Designing an antibody Fv against Listeria ferrous iron transport protein A

The surface this antibody covers on ferrous iron transport protein A, from Listeria, is made mostly of beta strands, with adjoining loops and part of a helix. It offers exposed backbone, polar and positively charged side chains, and some nonpolar patches.

Target sequence: MSKQLNQAVIGEYVTITSLHITNPKLEKRLLSLGCKEGCEICIKQKGLFGGPCTFETKGQYISIRNCDACDIMVEVR

Starting Fv: VH: EVKLHQSGAELVNPGASVKISCKAPGYTDTSRFFEWVKQRPGHGLEWIGEINSLVGKPNYNEKFKDKATFTADTSSNTAYMQLSSLTSDDSAVYYCAKDLINYWGQGTTVTVSS VL: DIELTQSPSSMYASLGERVTITCKASQDIDDNVNWFQQKPGKSPKTLIYHADNLMDGVPSRFSGSGSGQDYSLIISSLEFEDMGIYYCLQFVTLPFTFGGGTKLELK

Here is the predicted structure of the unmutated complex.
């Protein structure tokens, strides 16, 4: 079942099912990597202490604020 | 500060192998990644690689691909790094780290006798 | 590989002085930078993660700033205990790489 990115377990591989990005910097970064629906990602760090969450795709690490995580829906493979 | 506990110092012969352990406290650590870092005097810090302990899949810095082998035991929350075919260039302090290198172990000194 | 250039490589500073250490990346690292302090004979200790987030238990005189390729660690008022070597790390692209370090000594 689809869930928000920040609900995924650190270390599990998930597939993006929906992207509704409102943050322009994040949108540009994802486009430059060719990362859209169907893209496989792995959560590397969750933002304790109010810090960003970090996920990895294709050797690239993307840090996002928790408020941006709801823009990305994922599904466990 | 979360403490990662590494195995003790090693004095080894050239050509031998050594296996360093890194135990994380299970009750406070939700990170599934162990990172490994090498430090030699005059050469700074070098990232060796990481292991995803949830799925047991390593990822190596290409520079160390033929030197280091990572394993993990999730039941004991312990990661291992084996260094093979040791030479004097492998004499260093080796650190484990977690949470994208936010928490560090105490270091393990490896000395390769000349 | 992304190269991180720290400046200065070493410096002397007086107690109470504001200290700025810089880390310049060879390409945009998107705030994916950590700062560490290492005292002689000790393991590194993380001060700042994700460019400007203070690690729990680290004194508030430490702060981080920057964006793109240019990042700084700032000590607002130097204390005796702040002597040591400071490193930056990028974690935007594998392999992760460290800066060459900045040695901070009391004047």
């Amino acid at each position: 079942m689809s869930k928000q990115l920040n609900q995924a377990v650190i270390g599990e591989y998930v597939t993006i099912t929906s992207l509704h990005i409102t943050n322009p910097k994040l949108e540009k970064r994802l486009l430059s990597l060719g990362c859209k629906e169907g893209c496989e990602i792995c959560i590397k760090q969750k933002g304790l202490f109010g810090g960003p969450c970090t996920f990895e795709t294709k050797g690239q690490y993307i840090s996002i604020r928790n408020c941006d995580a709801c823009d990305i829906m994922v599904e466990v493979r | 500060e979360v403490k990662l506990h590494q195995s003790g110092a090693e004095l080894v012969n050239p050509g031998a192998s050594v296996k360093i352990s890194c135990k994380a406290p299970g009750y406070t650590d939700t990170s599934r990644f162990f990172e490994w870092v090498k430090q030699r005097p005059g050469h700074g810090l070098e990232w060796i690689g990481e292991i995803n302990s949830l799925v047991g899949k390593p990822n190596y810095n290409e520079k160390f691909k033929d030197k280091a082998t990572f394993t993990a035991d999730t039941s004991s929350n312990t990661a291992y790094m084996q260094l093979s075919s040791l030479t004097s260039d492998d004499s260093a302090v080796y650190y484990c780290a977690k949470d994208l290198i936010n928490y560090w172990g105490q270091g393990t000194t490896v000395t390769v006798s000349s | 590989d992304i190269e991180l250039t720290q400046s200065p490589s070493s410096m002397y500073a007086s107690l109470g002085e504001r200290v700025t250490i810089t880390c310049k990346a060879s390409q945009d690292i998107d705030d994916n930078v950590n700062w560490f302090q290492q005292k002689p004979g000790k393991s590194p200790k993380t001060l700042i993660y994700h460019a400007d987030n203070l690690m729990d238990g680290v004194p508030s005189r430490f702060s981080g700033s920057g964006s793109g390729q240019d990042y700084s660690l700032i000590i607002s008022s130097l204390e005796f205990e702040d002597m040591g070597i400071y490193y930056c790390l990028q974690f935007v692209t594998l392999p992760f790489t460290f800066g060459g370090g900045t040695k901070l000594e009391l004047k």

Heavy-chain residues carry the prefix H:, light-chain residues L:, and target residues none. Numbering runs sequentially along each chain rather than by an antibody scheme. Nothing here is measured in a laboratory: all structures and outcomes are computed predictions. Each mutant is made from the working design, the best so far, and compared with it.

We begin with H:N52Y+H:L100S+L:D56G. H:Asn52, in CDR-H2, hydrogen-bonds to the backbone of Gly11. H:Leu100, in CDR-H3, rests against Lys44, Gln45, Thr54 and Tyr61, while L:Asp56 has no steady contact. For this mutant, predicted association is strongly disfavored relative to the working design. No reliable pose emerges, so new contacts cannot be read. The heavy-chain mutations are the likelier causes, since both replace contact residues.

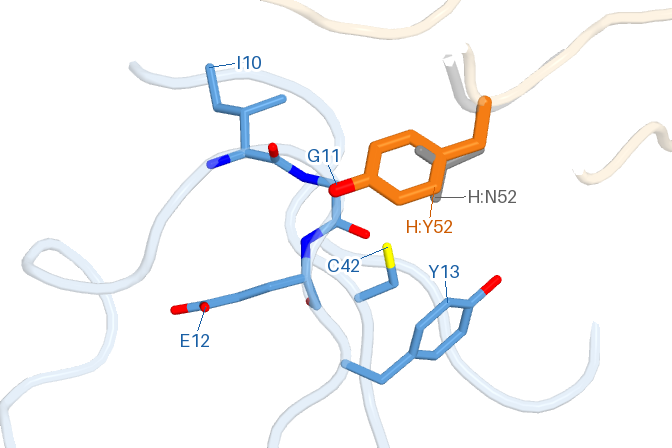
H:N52Y laid onto the earlier design's pose near Gly11, Glu12 and Tyr13, with the old side chain gray, the new one orange and target residues blue. In every panel, a dashed line is a polar contact in that particular model; the text goes by what most predictions agree on, which may be fewer bonds.

L:T93S alters a CDR-L3 threonine that hydrogen-bonds to Gln60. Set against the working design, its predicted binding is about the same, and it is not kept. The serine only grazes Gly59 and Gln60, which suggests that the hydrogen bond contributes little.

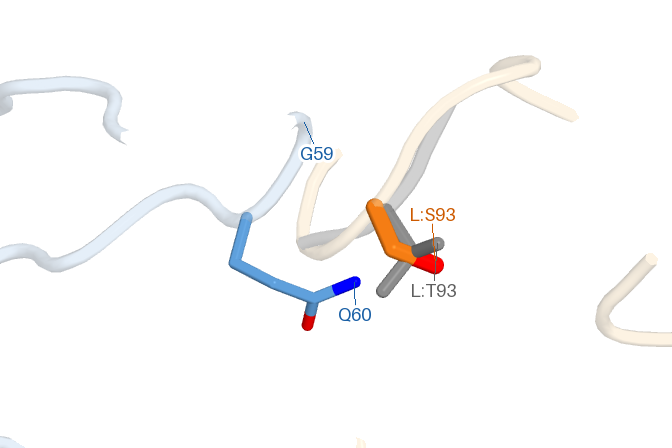
L:T93S beside Gly59 and Gln60.

L:N53K changes a CDR-L2 asparagine that just brushes Gly51 and Pro52. It improves predicted binding and enters the working design. The lysine lies against Pro52, and L:Leu94 gains contact with Gly59. Lysine has a long hydrocarbon stem beneath its charge, and that stem probably covers the proline ring better than a short amide can.

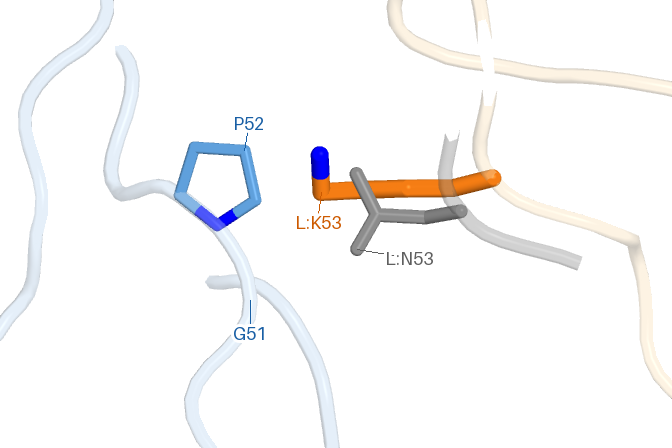
L:N53K beside Gly51 and Pro52.

L:F91Y+L:T93Q changes two CDR-L3 residues. In the current model L:Phe91 grazes Tyr61, and L:Thr93 only skims Gly59 and Gln60. Predicted association is disfavored, so the working design stays. L:Tyr91 remains marginal and L:Gln93 hydrogen-bonds to Gln60, but L:His50 loses its hydrogen bond to Gln45. A bond gained in one place may cost a more useful one elsewhere.

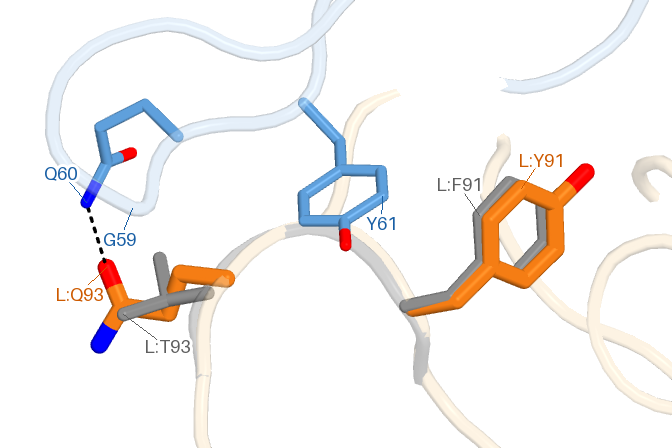
L:T93Q and L:F91Y with Gly59, Gln60 and Tyr61.

Next is H:T30V+H:F33D+H:I101L. In CDR-H1, H:Thr30 brushes Ile10, and H:Phe33 lies against Ile10, Gly11, Cys42 and Lys44. H:Ile101 makes no steady contact. This mutant's computed binding is superior, and all three mutations are carried forward. H:Val30 and H:Leu101 contribute as little contact as their predecessors, whereas H:Asp33 forms a salt bridge with Lys44. H:Glu50 gives up its own bridge to that lysine and hydrogen-bonds to Tyr61, and H:Val55 meets Tyr13. A well-placed carboxylate plausibly suits Lys44 better than an aromatic ring, although the aspartate is not tested alone.

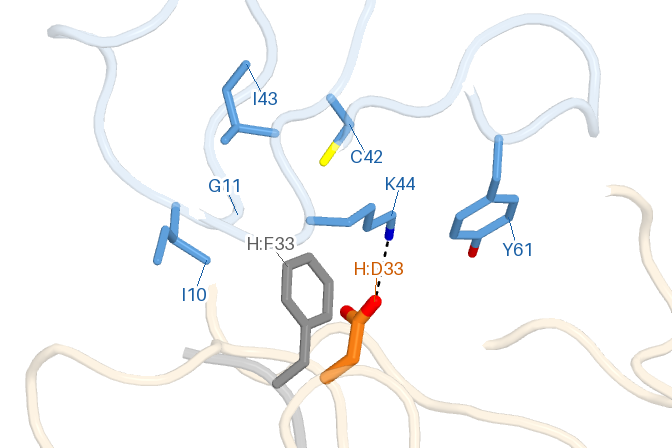
H:F33D with Ile10, Gly11, Cys42 and Lys44.

H:L100T replaces the leucine that now covers Gln45, Thr54 and Tyr61. It severely impairs predicted binding and is dropped. The threonine hydrogen-bonds to Gln45 but loses the leucine's packing. L:His50 trades its bond to Gln45 for one to Ser63, and H:Lys57 settles against Tyr13. This single mutation suggests that the site needs leucine's nonpolar reach, for which a hydrogen bond is a poor substitute.

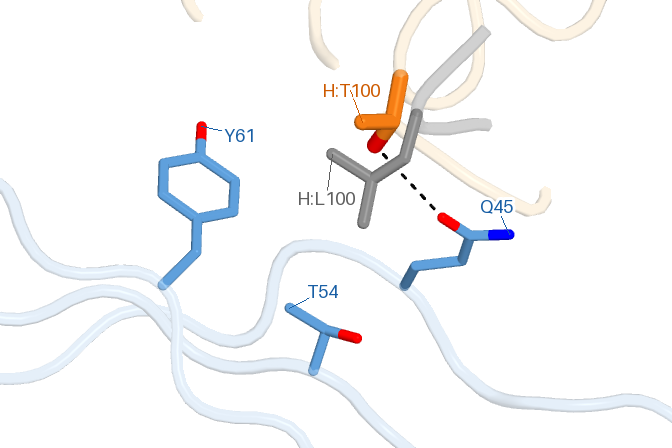
H:L100T with Gln45, Thr54 and Tyr61.

In H:L54V+L:V92L+L:L94Y, the original H:Leu54 touches Gly11 and Glu12. L:Val92 and L:Leu94 form backbone-to-backbone hydrogen bonds with Tyr61 and Gly59 respectively, and L:Leu94 also leans on Tyr61. The model disfavors this mutant's association, and it is set aside. The backbone bonds survive, L:Leu92 reaches Arg29, and L:Tyr94 adds a hydrogen bond to Tyr61. However, H:Val54 loses Glu12, H:Leu100 loses Thr54, and L:Thr93 shifts its bond from Gln60 to the Gly59 backbone. The larger light-chain residues may disturb the fit of their neighbors.

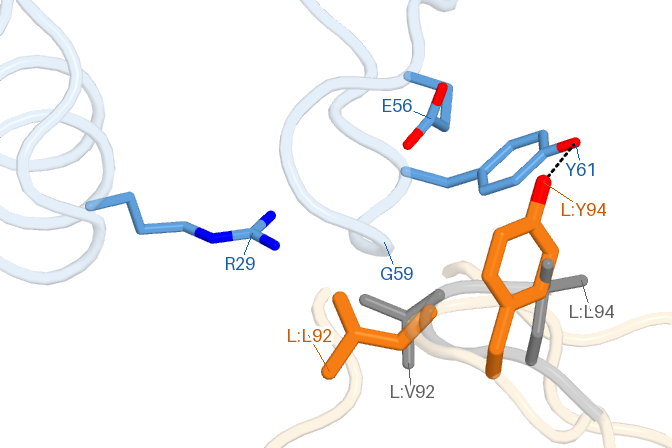
L:L94Y and L:V92L with Arg29, Gly59 and Tyr61.

H:K57I+L:H50Y replaces a lysine that grazes Tyr13 and a CDR-L2 histidine that hydrogen-bonds to Gln45 and rests on Pro52. Against the working design, its predicted binding is far inferior, and it is discarded. The model cannot place it with confidence. The histidine is the stronger suspect, because a larger tyrosine is unlikely to reproduce its hydrogen-bond geometry.

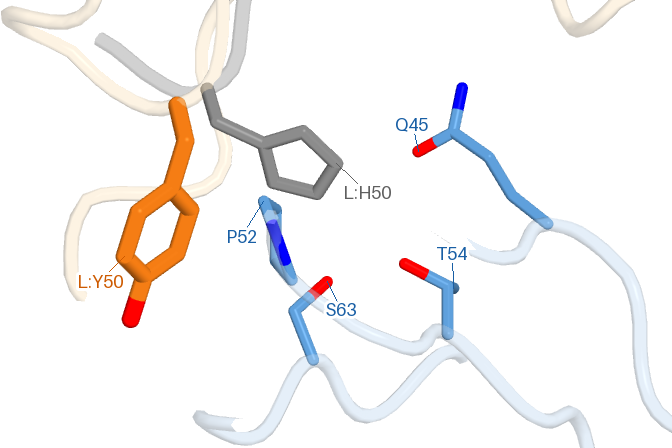
L:H50Y laid onto the earlier design's pose near Gln45, Pro52, Thr54 and Ser63.

H:N52T+L:F96V changes the asparagine bonded to the Gly11 backbone and a CDR-L3 phenylalanine that sits against Tyr61. The pair sharply impairs predicted binding and is not adopted. No dependable pose results. Threonine may be too short to reach the backbone, and valine too small to cover Tyr61; either could account for the loss.

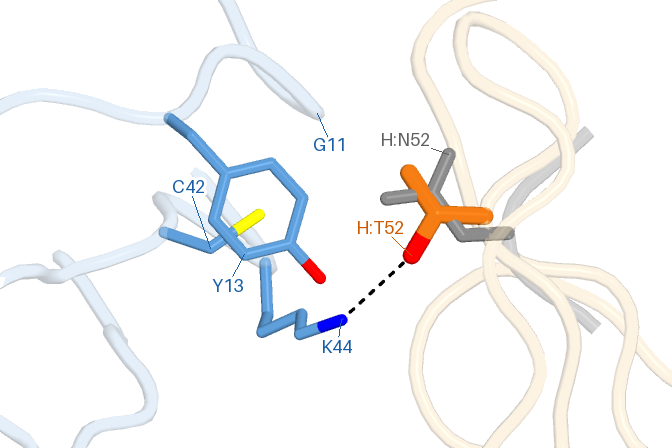
H:N52T with Gly11, Tyr13, Cys42 and Lys44.

L:D30T+L:V92T alters a CDR-L1 aspartate that forms salt bridges with Lys25 and Arg29, and the valine whose backbone pairs with Tyr61. Predicted association is favored, and this mutant becomes the working design. The salt bridges are gone, but both threonines hydrogen-bond to Arg29, and L:Thr30 also packs against it. L:Thr92 keeps the backbone pairing. Exposed salt bridges often yield little because water competes for both charges, so close-fitting hydroxyls may serve this helical arginine better. The credit belongs to the pair.

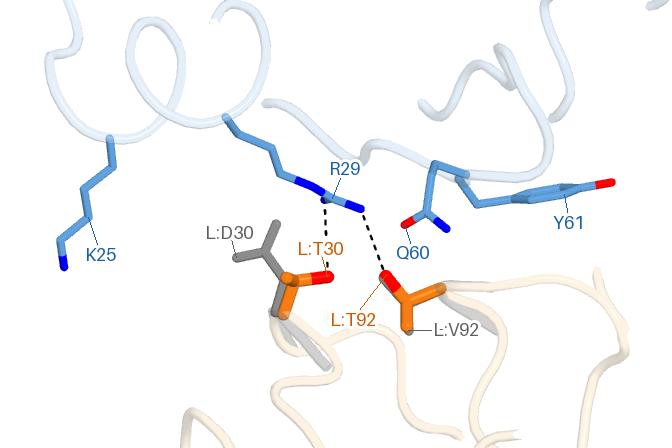
L:V92T and L:D30T with Lys25, Arg29 and Tyr61.

H:L54F+H:L100Y+H:N102S changes the leucine on Gly11, the leucine on Gln45, Thr54 and Tyr61, and a CDR-H3 asparagine that skims Gln45. Its computed binding is far inferior to that of the working design, which stands. There is no trustworthy pose to inspect. The aromatic rings may simply be too bulky for spaces that accommodate leucine.

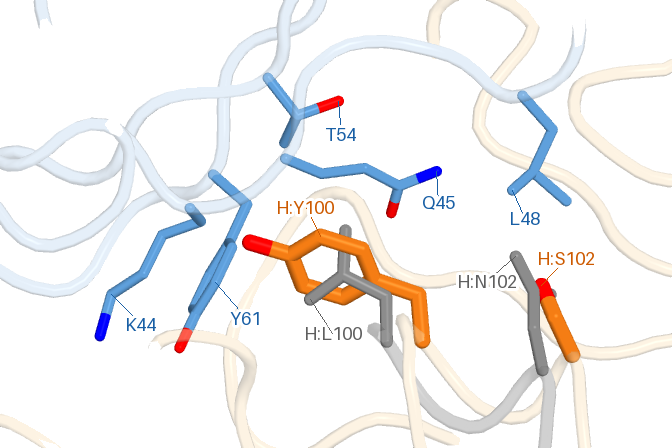
H:L100Y and H:N102S with Lys44, Gln45, Thr54 and Tyr61.

H:L54G+H:L100V shrinks those same two leucines, one over Gly11 and the other over Gln45, Thr54 and Tyr61. It impairs predicted binding and is left behind. H:Gly54 has no steady contact, H:Val100 retains only Gln45, and H:Asp99 no longer packs against Gln45. As with threonine, a short branched residue at H:100 appears to lack reach, though the glycine may share the blame.

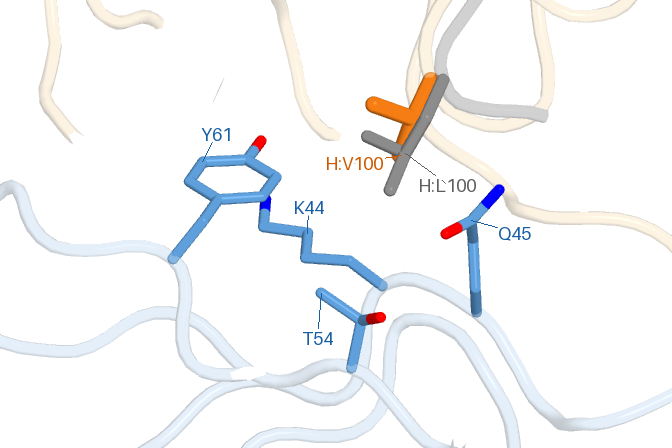
H:L100V with Lys44, Gln45, Thr54 and Tyr61.

H:R32L replaces a CDR-H1 arginine lying against Ile10 and Gly11. Predicted association is strongly disfavored, and the arginine stays. The mutant has no convincing pose. One might expect leucine to suit an isoleucine neighbor, and the contacts alone do not explain the result. Arginine's length, or a role in shaping its own loop, may matter.

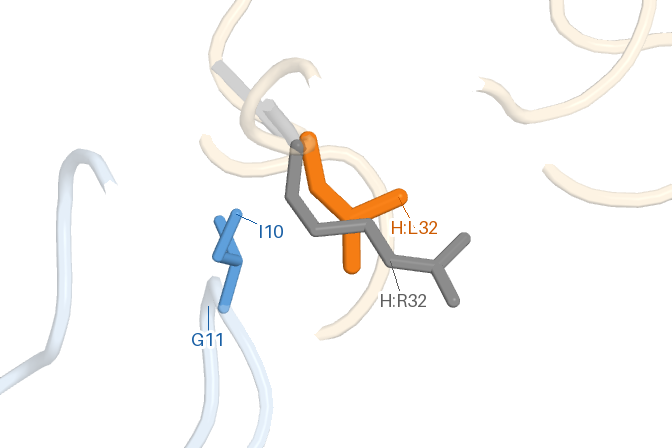
H:R32L laid onto the earlier design's pose beside Ile10 and Gly11.

H:N102T+L:T93S changes the asparagine at the edge of Gln45 and the threonine that now packs against Gln60 and hydrogen-bonds to it. Its predicted binding is indistinguishable from that of the working design, so neither mutation is kept. H:Thr102 remains peripheral, and L:Ser93 keeps the hydrogen bond without the packing. Once again the methyl group at L:93 seems dispensable.

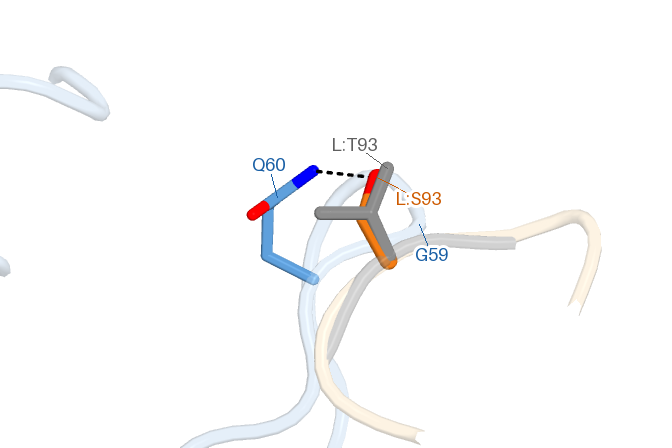
L:T93S near Gly59 and Gln60.

L:T30S+L:Y49W+L:F96W changes the CDR-L1 threonine on Arg29, a framework tyrosine without steady contact, and the phenylalanine on Tyr61. The combination greatly impairs predicted binding and is rejected. L:Ser30 hardly reaches Arg29. L:Trp49 meets Gln45 and L:Trp96 still covers Tyr61, but L:His50 loses its bond to Gln45 while gaining contact with Ser63, and L:Lys53 leaves Pro52. Crowding by tryptophan and a looser hold on Arg29 are both plausible causes.

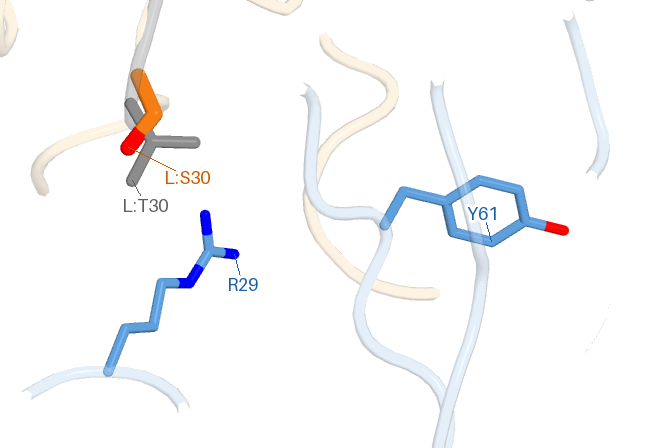
L:T30S with Arg29 and Tyr61.

The best design overall therefore carries H:T30V+H:F33D+H:I101L and L:D30T+L:N53K+L:V92T. Its predicted binding is far better than that of the starting Fv, although the modelled interface is only moderately confident.

Final Fv: VH: EVKLHQSGAELVNPGASVKISCKAPGYTDVSRDFEWVKQRPGHGLEWIGEINSLVGKPNYNEKFKDKATFTADTSSNTAYMQLSSLTSDDSAVYYCAKDLLNYWGQGTTVTVSS VL: DIELTQSPSSMYASLGERVTITCKASQDITDNVNWFQQKPGKSPKTLIYHADKLMDGVPSRFSGSGSGQDYSLIISSLEFEDMGIYYCLQFTTLPFTFGGGTKLELK

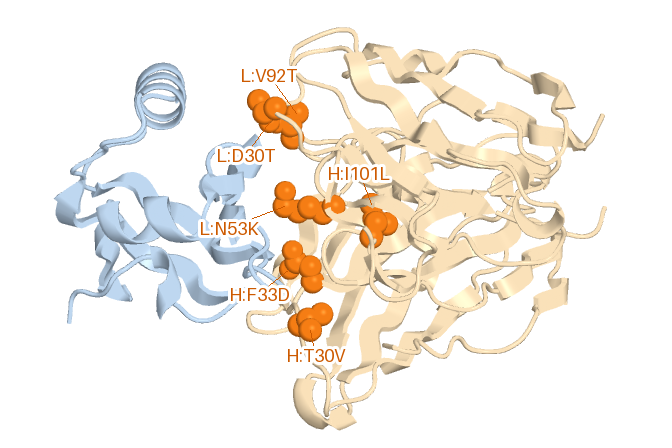
The final complex, with the target pale blue, the binder pale orange and side chains that differ from the start as orange spheres.

What does this target want from a binder? On the strands around Gln45, Thr54 and Tyr61, the predictions favor leucine at H:100, with L:Leu94 and L:Phe96 also covering Tyr61. Hydrogen bonds surround this packing: H:Asp99 and L:His50 to Gln45, H:Glu50 to Tyr61, L:Asn32 to Ser63 and the Tyr61 backbone, and the CDR-L3 backbone to Gly59 and Tyr61. Near Ile10 and Gly11, they favor keeping H:Arg32 and, on evidence from combined mutations, H:Asn52 and H:Leu54.

The two basic residues appear to want different partners. The favored designs meet Lys44 with aspartate at H:33, but Arg29 with neutral threonines at L:30 and L:92. Pro52 is better served by lysine than by asparagine at L:53, while L:93 accepts either serine or threonine.

The predictions argue most directly against shortening H:Leu100 or replacing H:Arg32 with leucine. They also counsel caution with new aromatic side chains and with disturbing the bond from L:His50 to Gln45, since every mutant that does either is predicted to bind less well, though most of them carry several mutations.